# Substitutions in a nanobody designed against a Rieske domain-containing protein

The target was a Rieske domain-containing protein from Halomonadaceae.

Target sequence: MHDAWRNYANAPQEGAIVCPSNVIQEGKSHCLEIINNDGSFPVIATRIEGAIYCYVNACPHQYLPLNYRSDSIISSDGSRLLCSAHGAAFDIKTGNCLTGAFDKLDAIPVFEDQEGNVCIG

Starting nanobody, numbered sequentially along the chain: QVQLQESGGGLVQPGGSLRLSCAASGFTVPRSNMSWVRQAPGEGREWVSYILGLSGTAYYADSVKGRFTIARDNVKNTLYLLMDSLKSDDTAVYYCARYPGKSSSSSSGKGYRVWGQGTQVTVSS

Structure prediction before any mutation:
Amino acid sequence: MHDAWRNYANAPQEGAIVCPSNVIQEGKSHCLEIINNDGSFPVIATRIEGAIYCYVNACPHQYLPLNYRSDSIISSDGSRLLCSAHGAAFDIKTGNCLTGAFDKLDAIPVFEDQEGNVCIG
Amino acid sequence: QVQLQESGGGLVQPGGSLRLSCAASGFTVPRSNMSWVRQAPGEGREWVSYILGLSGTAYYADSVKGRFTIARDNVKNTLYLLMDSLKSDDTAVYYCARYPGKSSSSSSGKGYRVWGQGTQVTVSS
Repeated sequence: MHDAWRNYANAPQEGAIVCPSNVIQEGKSHCLEIINNDGSFPVIATRIEGAIYCYVNACPHQYLPLNYRSDSIISSDGSRLLCSAHGAAFDIKTGNCLTGAFDKLDAIPVFEDQEGNVCIG
Repeated sequence: QVQLQESGGGLVQPGGSLRLSCAASGFTVPRSNMSWVRQAPGEGREWVSYILGLSGTAYYADSVKGRFTIARDNVKNTLYLLMDSLKSDDTAVYYCARYPGKSSSSSSGKGYRVWGQGTQVTVSS
């Protein structure tokens, strides 16, 4: 299930450039989208200790965006992503649900290229 | 197909203002994530600003926050960079880009940004 993100509508191709790397600030979560000809693909990107962790912005409970009620979706200690609709918490680095028996967030593999961009793959 | 053309650059005194334009064809600016980047002589390219297409949320490099504004005109299908309080350090060629890009010659390569030819901004007293 490491590639569940590929099954979403409008999933981007491997190698797509998402955004400039410096958009993703240390210790903060960013709700972004990747837009193609047929629609948008929602992404949450978080930078922790220099590394970027990306997930599909869809909470496994009802597939609402984590920022459905509020853009404040990172815990005060910077370790968890919070679903603003239902209060579920997820480990930022693994996507695992920490508050209940729900599925984890769908991870999106990313890397930063030498030109200063965040890329899928 | 997809084309980007930057314009509006020129010579300006410190403290002055300019509006850069990025005319786009082959895609719709308000439905595209886009950025401005700049390159000073002898330097690498520096990201300046980024706008999310659907929400219109804008991001800025620290060096330009409070002085530059990214904007767009849906009717003209044009992206803008409004530049105020210009400094000599803003001297550069400015480019716009559309996201996601793709490789022009390889589907297995990294994503590819579409760049125009750029427009020169020179800030000197």

Every statement about binding rests on a predicted interface, with structures and outcomes alike computed rather than measured.

1. The Y99L substitution, in CDR3 of the binder, ranked lower than the starting design. Y99 had rested against target residues I17, C19 and P20, and with leucine in its place the complex could not be modelled with confidence. A broad aromatic ring probably covered this nonpolar patch better than a smaller, branched side chain could. The starting sequence remained the working design.

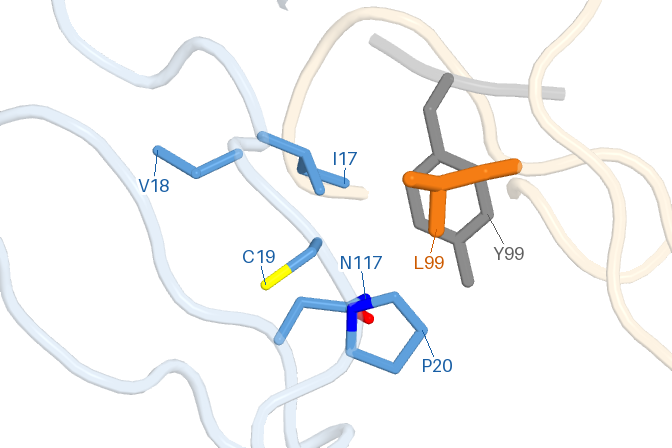
Y99L beside target residues I17, V18, C19, P20 and N117, with the old side chain in gray, the new one in orange and the target's residues in blue. Here and below, any dashes link polar atoms that lie close in one sampled model; the text follows the consensus of the predictions, so the two can differ.

2. N33S, in CDR1, scored far below the working design. The binder's N33 had formed a hydrogen bond to the backbone of target E33 and lain against target I35. The mutant gave no reliable pose. Serine can also form hydrogen bonds, but it is shorter than asparagine and may have been unable to reach the same backbone partner.

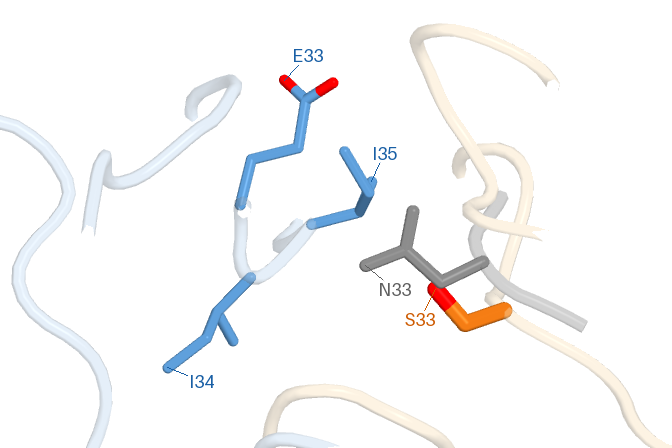
N33S with target residues E33, I34 and I35.

3. N33D, at the same position, was computed to be strongly unfavorable, again without a dependable model of the complex. Aspartate has nearly the shape of asparagine, but it lacks the amide hydrogen-bond donor and carries a negative charge. Either difference could have been costly beside the backbone of target E33, itself an acidic residue. Asparagine was retained.

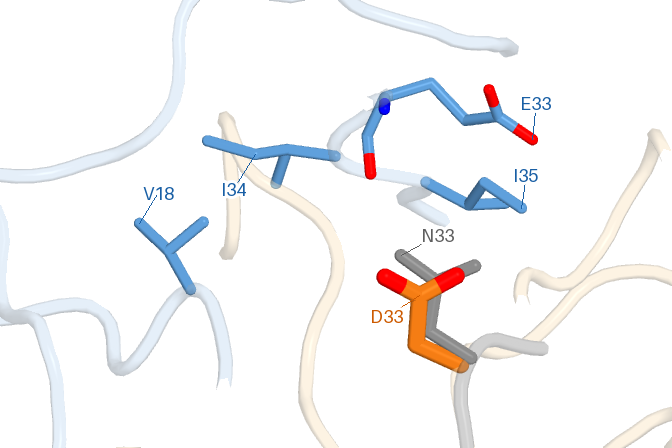
N33D, laid onto the earlier design's pose, with target residues V18, E33, I34 and I35.

4. The CDR3 mutant R113I ranked far higher than the working design. Arginine had touched target I17 while forming a salt bridge with target E115 and a hydrogen bond to target N117. Isoleucine kept only the contact with I17, which suggested that a compact hydrophobic partner for that residue was worth more than the polar links of a long, flexible side chain. Elsewhere, binder Y59 gained a hydrogen bond to the backbone of target C31, binder K65 came near the like-charged target K28, and binder P100 lost contact with target I34. R113I was carried forward.

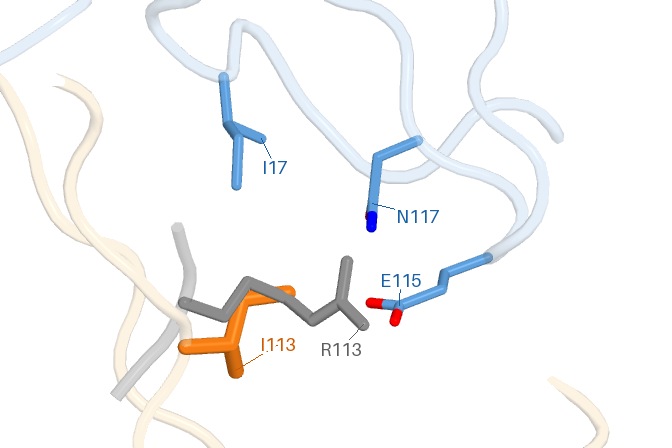
R113I with target residues I17, E115 and N117.

5. L52K, in CDR2, scored far below the new working design. Leucine had sat against target L32 and E33, whereas the lysine mutant could not be placed reliably on the target. Although a positive charge might seem a good match for E33, the result suggested that nonpolar contact with L32 mattered more at this position.

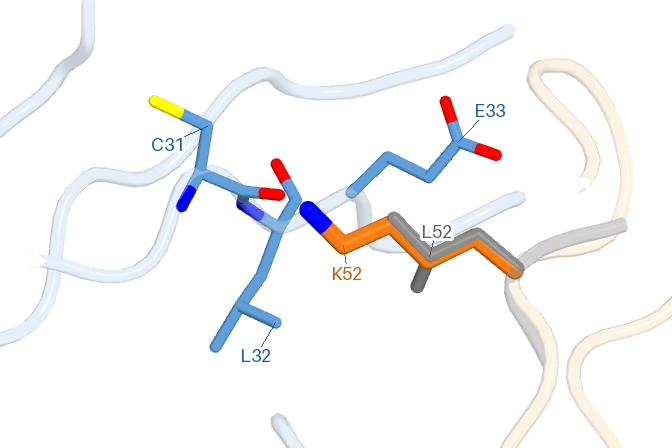
L52K, laid onto the earlier design's pose, with target residues C31, L32 and E33.

6. L52F was computed to be highly unfavorable, and no trustworthy pose emerged. Phenylalanine preserved the hydrophobic character of the position, so that property alone was not enough. Its larger, rigid ring may not have fitted the space that leucine occupied against target L32 and E33.

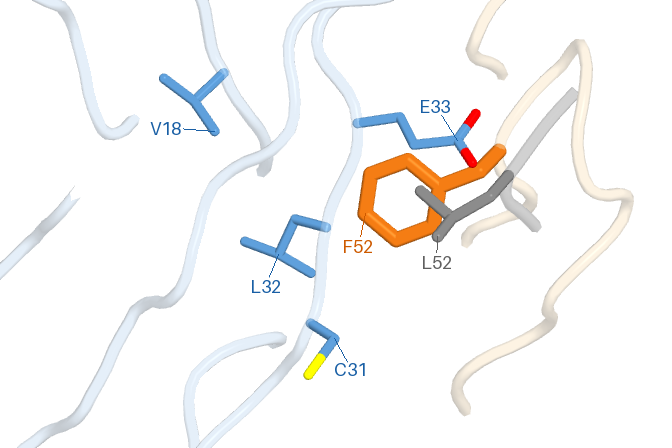
L52F with target residues V18, C31, L32 and E33.

7. K102Y, in CDR3, scored above the working design. Lysine had only grazed target I35, N36 and N37. Tyrosine settled against target P12, A16 and I34, its hydroxyl formed a hydrogen bond to the backbone of target I17, and its main chain paired with the main chain of target I35 and N37. The ring appeared to fill a nonpolar site while its polar tip anchored it. CDR2 also adjusted: binder L54 exchanged its packing against target E33 for contacts with target G39 and S40, and binder S55 gained a hydrogen bond to that glutamate. K102Y joined R113I in the working design.

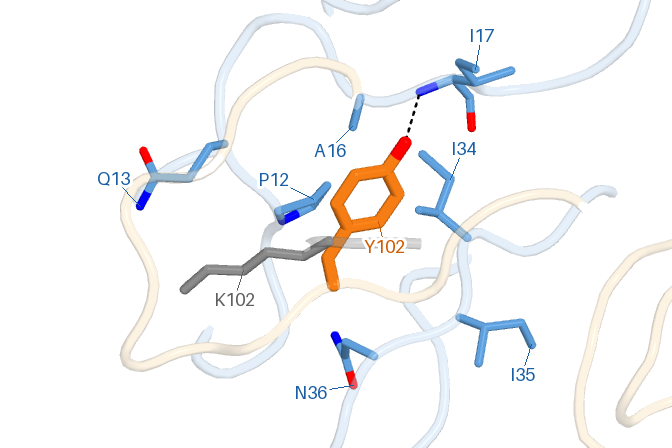
K102Y with target residues P12, Q13, A16, I17, I34, I35 and N36.

8. Y99L, now made in the design carrying K102Y and R113I, ranked far lower than that design. This time a pose was obtained, and leucine touched target I17 and P20 just as tyrosine had. The identity of the contacts therefore did not explain the loss. The ring may have covered those residues more fully, which would fit the preference for tyrosine in both backgrounds.

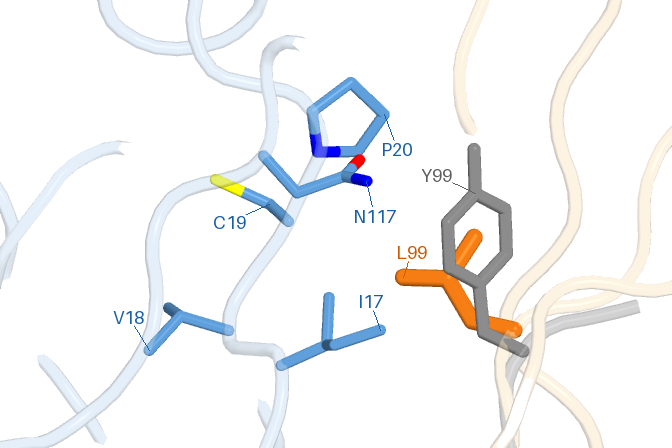
Y99L with target residues I17, V18, C19, P20 and N117.

9. The CDR2 substitution L52E was computed to be unfavorable. Glutamate kept leucine's contacts with target L32 and E33 and added a hydrogen bond to the backbone of E33, but it also placed a negative charge close to that residue's carboxylate. Binder S55 lost its side-chain hydrogen bond to target E33, binder L54 left target S40, and binder K65 was no longer near target K28. Charge repulsion and a more polar neighbor for L32 probably outweighed the new bond.

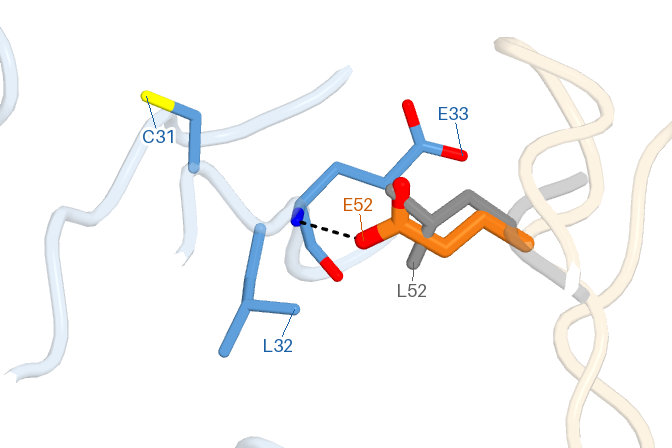
L52E with target residues C31, L32 and E33.

10. S55Y, also in CDR2, scored far below the working design. Serine had held target E33 through hydrogen bonds from both its backbone and its side chain. Tyrosine merely leaned on E33, and the contact between binder L54 and target S40 disappeared. A small residue probably let the loop approach closely enough to bond, whereas tyrosine carried its hydroxyl too far from the main chain.

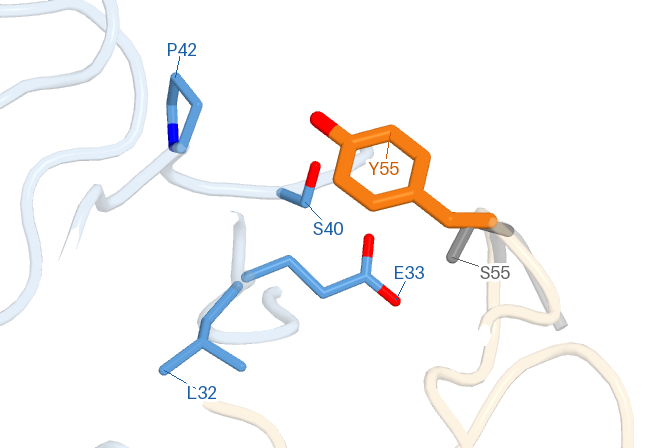
S55Y with target residues L32, E33, S40 and P42.

11. The CDR1 mutant N33M ranked far lower than the working design. Methionine only brushed target E33, keeping neither asparagine's hydrogen bond to that backbone nor its contact with target I35. Binder W47 lost target P20 and N22, and binder Y50 traded target P20 for L32. A new backbone hydrogen bond from binder G53 to target E33 and a salt bridge between binder D62 and target K28 did not compensate. Together with the serine and aspartate mutants, this pointed to a need for a neutral amide of suitable length.

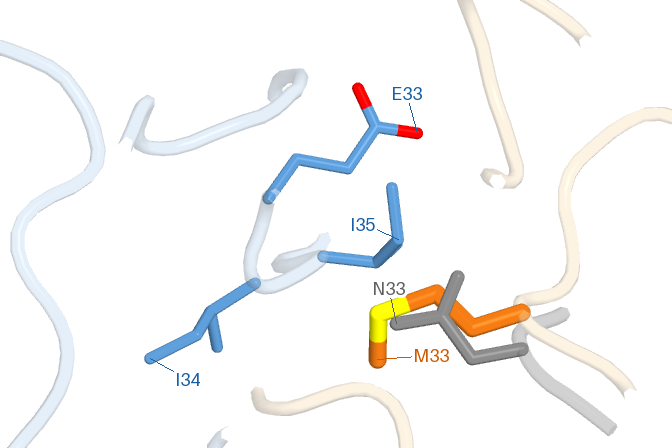
N33M with target residues E33, I34 and I35.

12. S107K, in CDR3, ranked about level with the working design. Serine had made marginal contact with target Q13, and the longer lysine lay against it more fully. Added contact with this polar loop residue appeared to count for little, and the substitution was not kept.

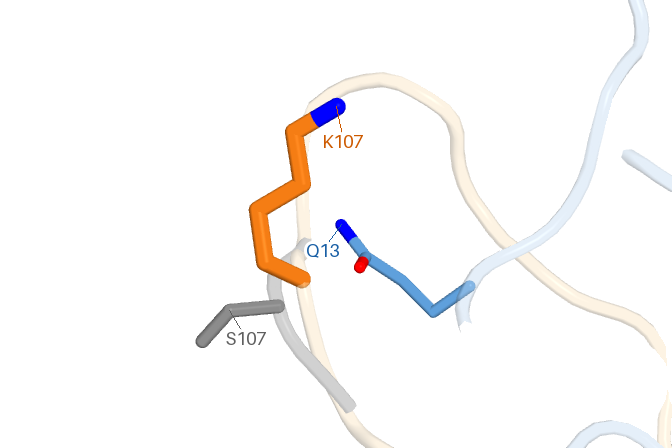
S107K with target residue Q13.

13. I113H, in CDR3, was computed to be strongly unfavorable. Isoleucine had rested on target I17, whereas histidine found no consistent partner on the target and the binder shifted its pose. In CDR2, L54 moved from target G39 and S40 onto target E33, and S55 lost its backbone hydrogen bond to that glutamate. As with the comparison to arginine, an aliphatic side chain seemed the better match for I17, and it may have helped to seat the whole binder.

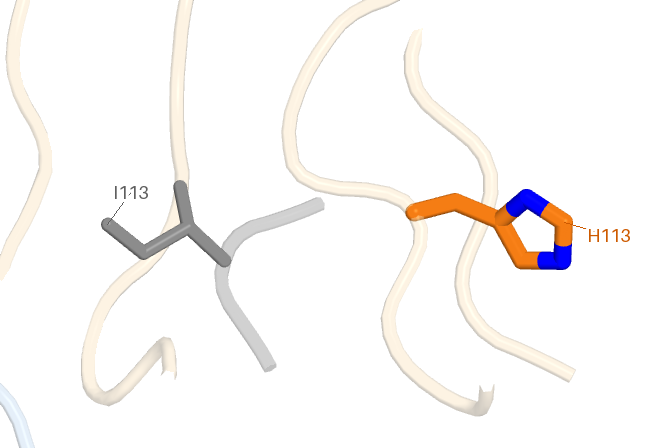
I113H, with the old binder laid onto the new pose and no target residue close enough to be drawn.

14. G109A, in CDR3, scored about the same as the working design. Glycine had no persistent contact with the target, and the added methyl group reached target Q13. As at binder position 107, touching Q13 brought no clear predicted benefit, so glycine stayed.

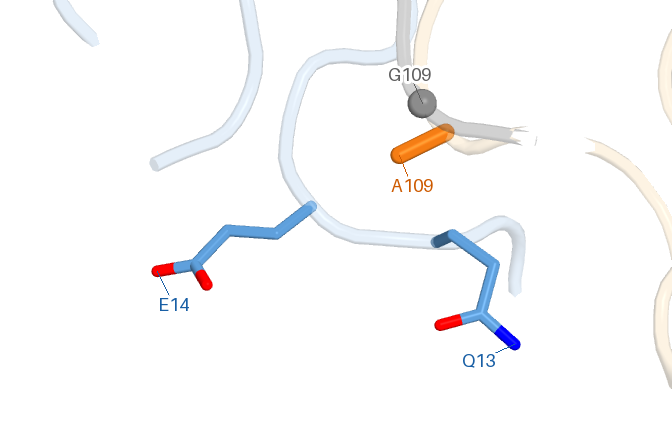
G109A with target residues Q13 and E14.

15. G109S was computed to be roughly neutral. Where glycine had made no lasting contact, serine skimmed target Q13, E14, G15 and A16. Binder position 109 thus seemed to lie at the rim of the interface, where the small residues tried were interchangeable. The working design was unchanged.

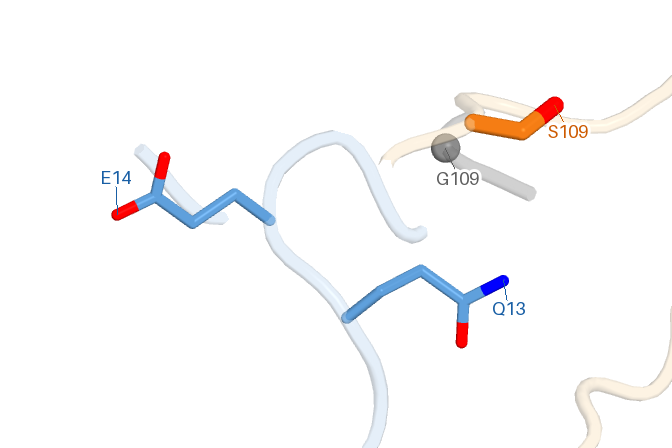
G109S with target residues Q13 and E14.

16. The CDR3 mutant Y102F ranked lower than the working design. Phenylalanine still touched target P12 and A16 and also reached Q13, but without a hydroxyl it could not bond to the backbone of target I17. The contact with target I34 and the main-chain bonds to I35 and N37 were lost as well. In CDR2, L54 moved from target G39 to E33, and S55 gave up its side-chain bond to that glutamate. Because only the hydroxyl had been removed, the result suggested that this group held both the ring and its loop in register.

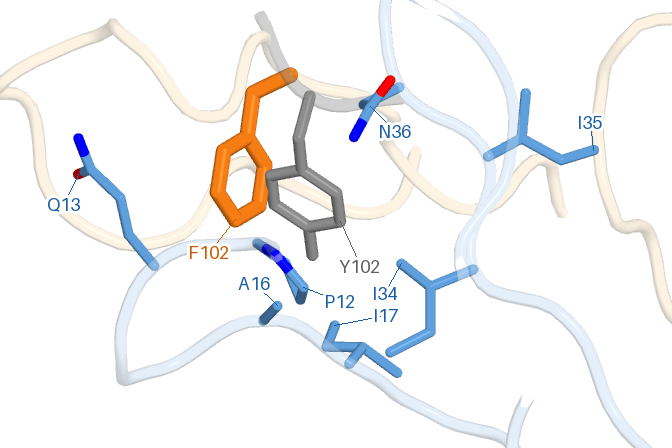
Y102F with target residues P12, Q13, A16, I17, I34, I35 and N36.

17. G53Q, in CDR2, scored below the working design. Both glycine and glutamine made only glancing contact with target E33, so the contacts offered no explanation. One possibility was that the loop relied on a backbone conformation that glycine adopts more easily.

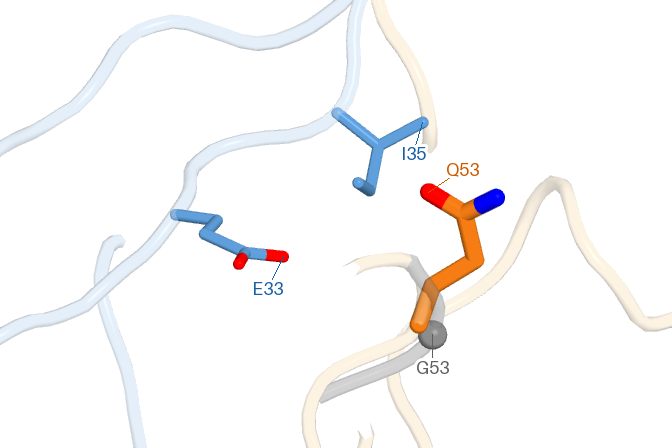
G53Q with target residues E33 and I35.

18. L52H, in CDR2, ranked far lower than the working design. Leucine's fit against target L32 and E33 gave way to a complex that could not be modelled reliably. Histidine is both ring-shaped and polar, and its result agreed with those for lysine, phenylalanine and glutamate in suggesting a site suited to a medium-sized aliphatic side chain.

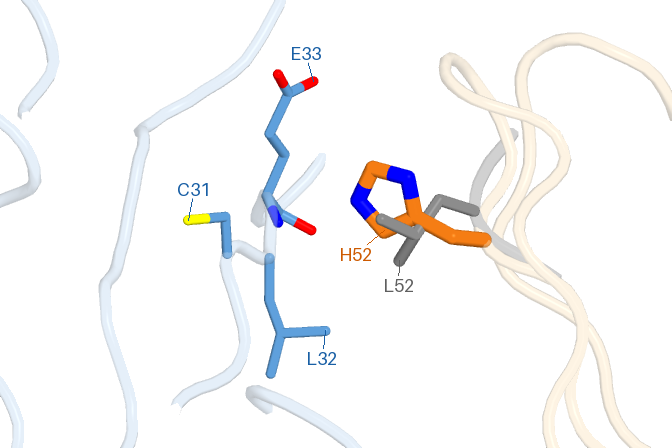
L52H with target residues C31, L32 and E33.

The highest-ranking design was mutant 7, which carried K102Y and R113I. It scored far above the starting nanobody, and its interface was predicted with moderate confidence.

Final sequence: QVQLQESGGGLVQPGGSLRLSCAASGFTVPRSNMSWVRQAPGEGREWVSYILGLSGTAYYADSVKGRFTIARDNVKNTLYLLMDSLKSDDTAVYYCARYPGYSSSSSSGKGYIVWGQGTQVTVSS

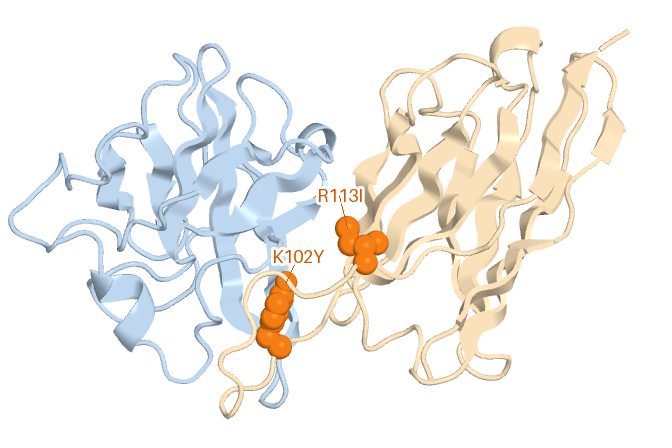
The whole final complex, with the target in pale blue, the binder in pale orange and the side chains that differ from the start, Y102 and I113, as orange spheres.

Overall, the predictions favored a binder that combined well-fitted nonpolar side chains with hydrogen bonds to the target's backbone. Around target I17, they favored three CDR3 residues: an aromatic Y99 spanning target I17 and P20, an aliphatic I113 against I17, and Y102, with its ring on target P12, A16 and I34 and its hydroxyl on the I17 backbone. Along the target strand from L32 to I35, they favored the neutral amide of binder N33, the branched hydrocarbon of L52, glycine at 53 and the small hydroxyl side chain of S55.

Other binder residues contributed to the modelled interface but were not varied, so their preferences remained untested. These included W47, Y50 and Y59 around target V23, the two tyrosines also bonding to the target backbone, as well as L54 against target I35 and K110 in a salt bridge with target D113.

The predictions disfavored leucine at binder position 99, arginine or histidine at 113, and lysine or phenylalanine at 102. They also disfavored charged or aromatic residues at 52, glutamine at 53, tyrosine at 55, and serine, aspartate or methionine at 33. Extra contact with target Q13 from positions 107 and 109 made little difference. The designs predicted to bind best covered the nonpolar surface around target I17 and L32 while keeping their hydrogen bonds to the neighboring backbone.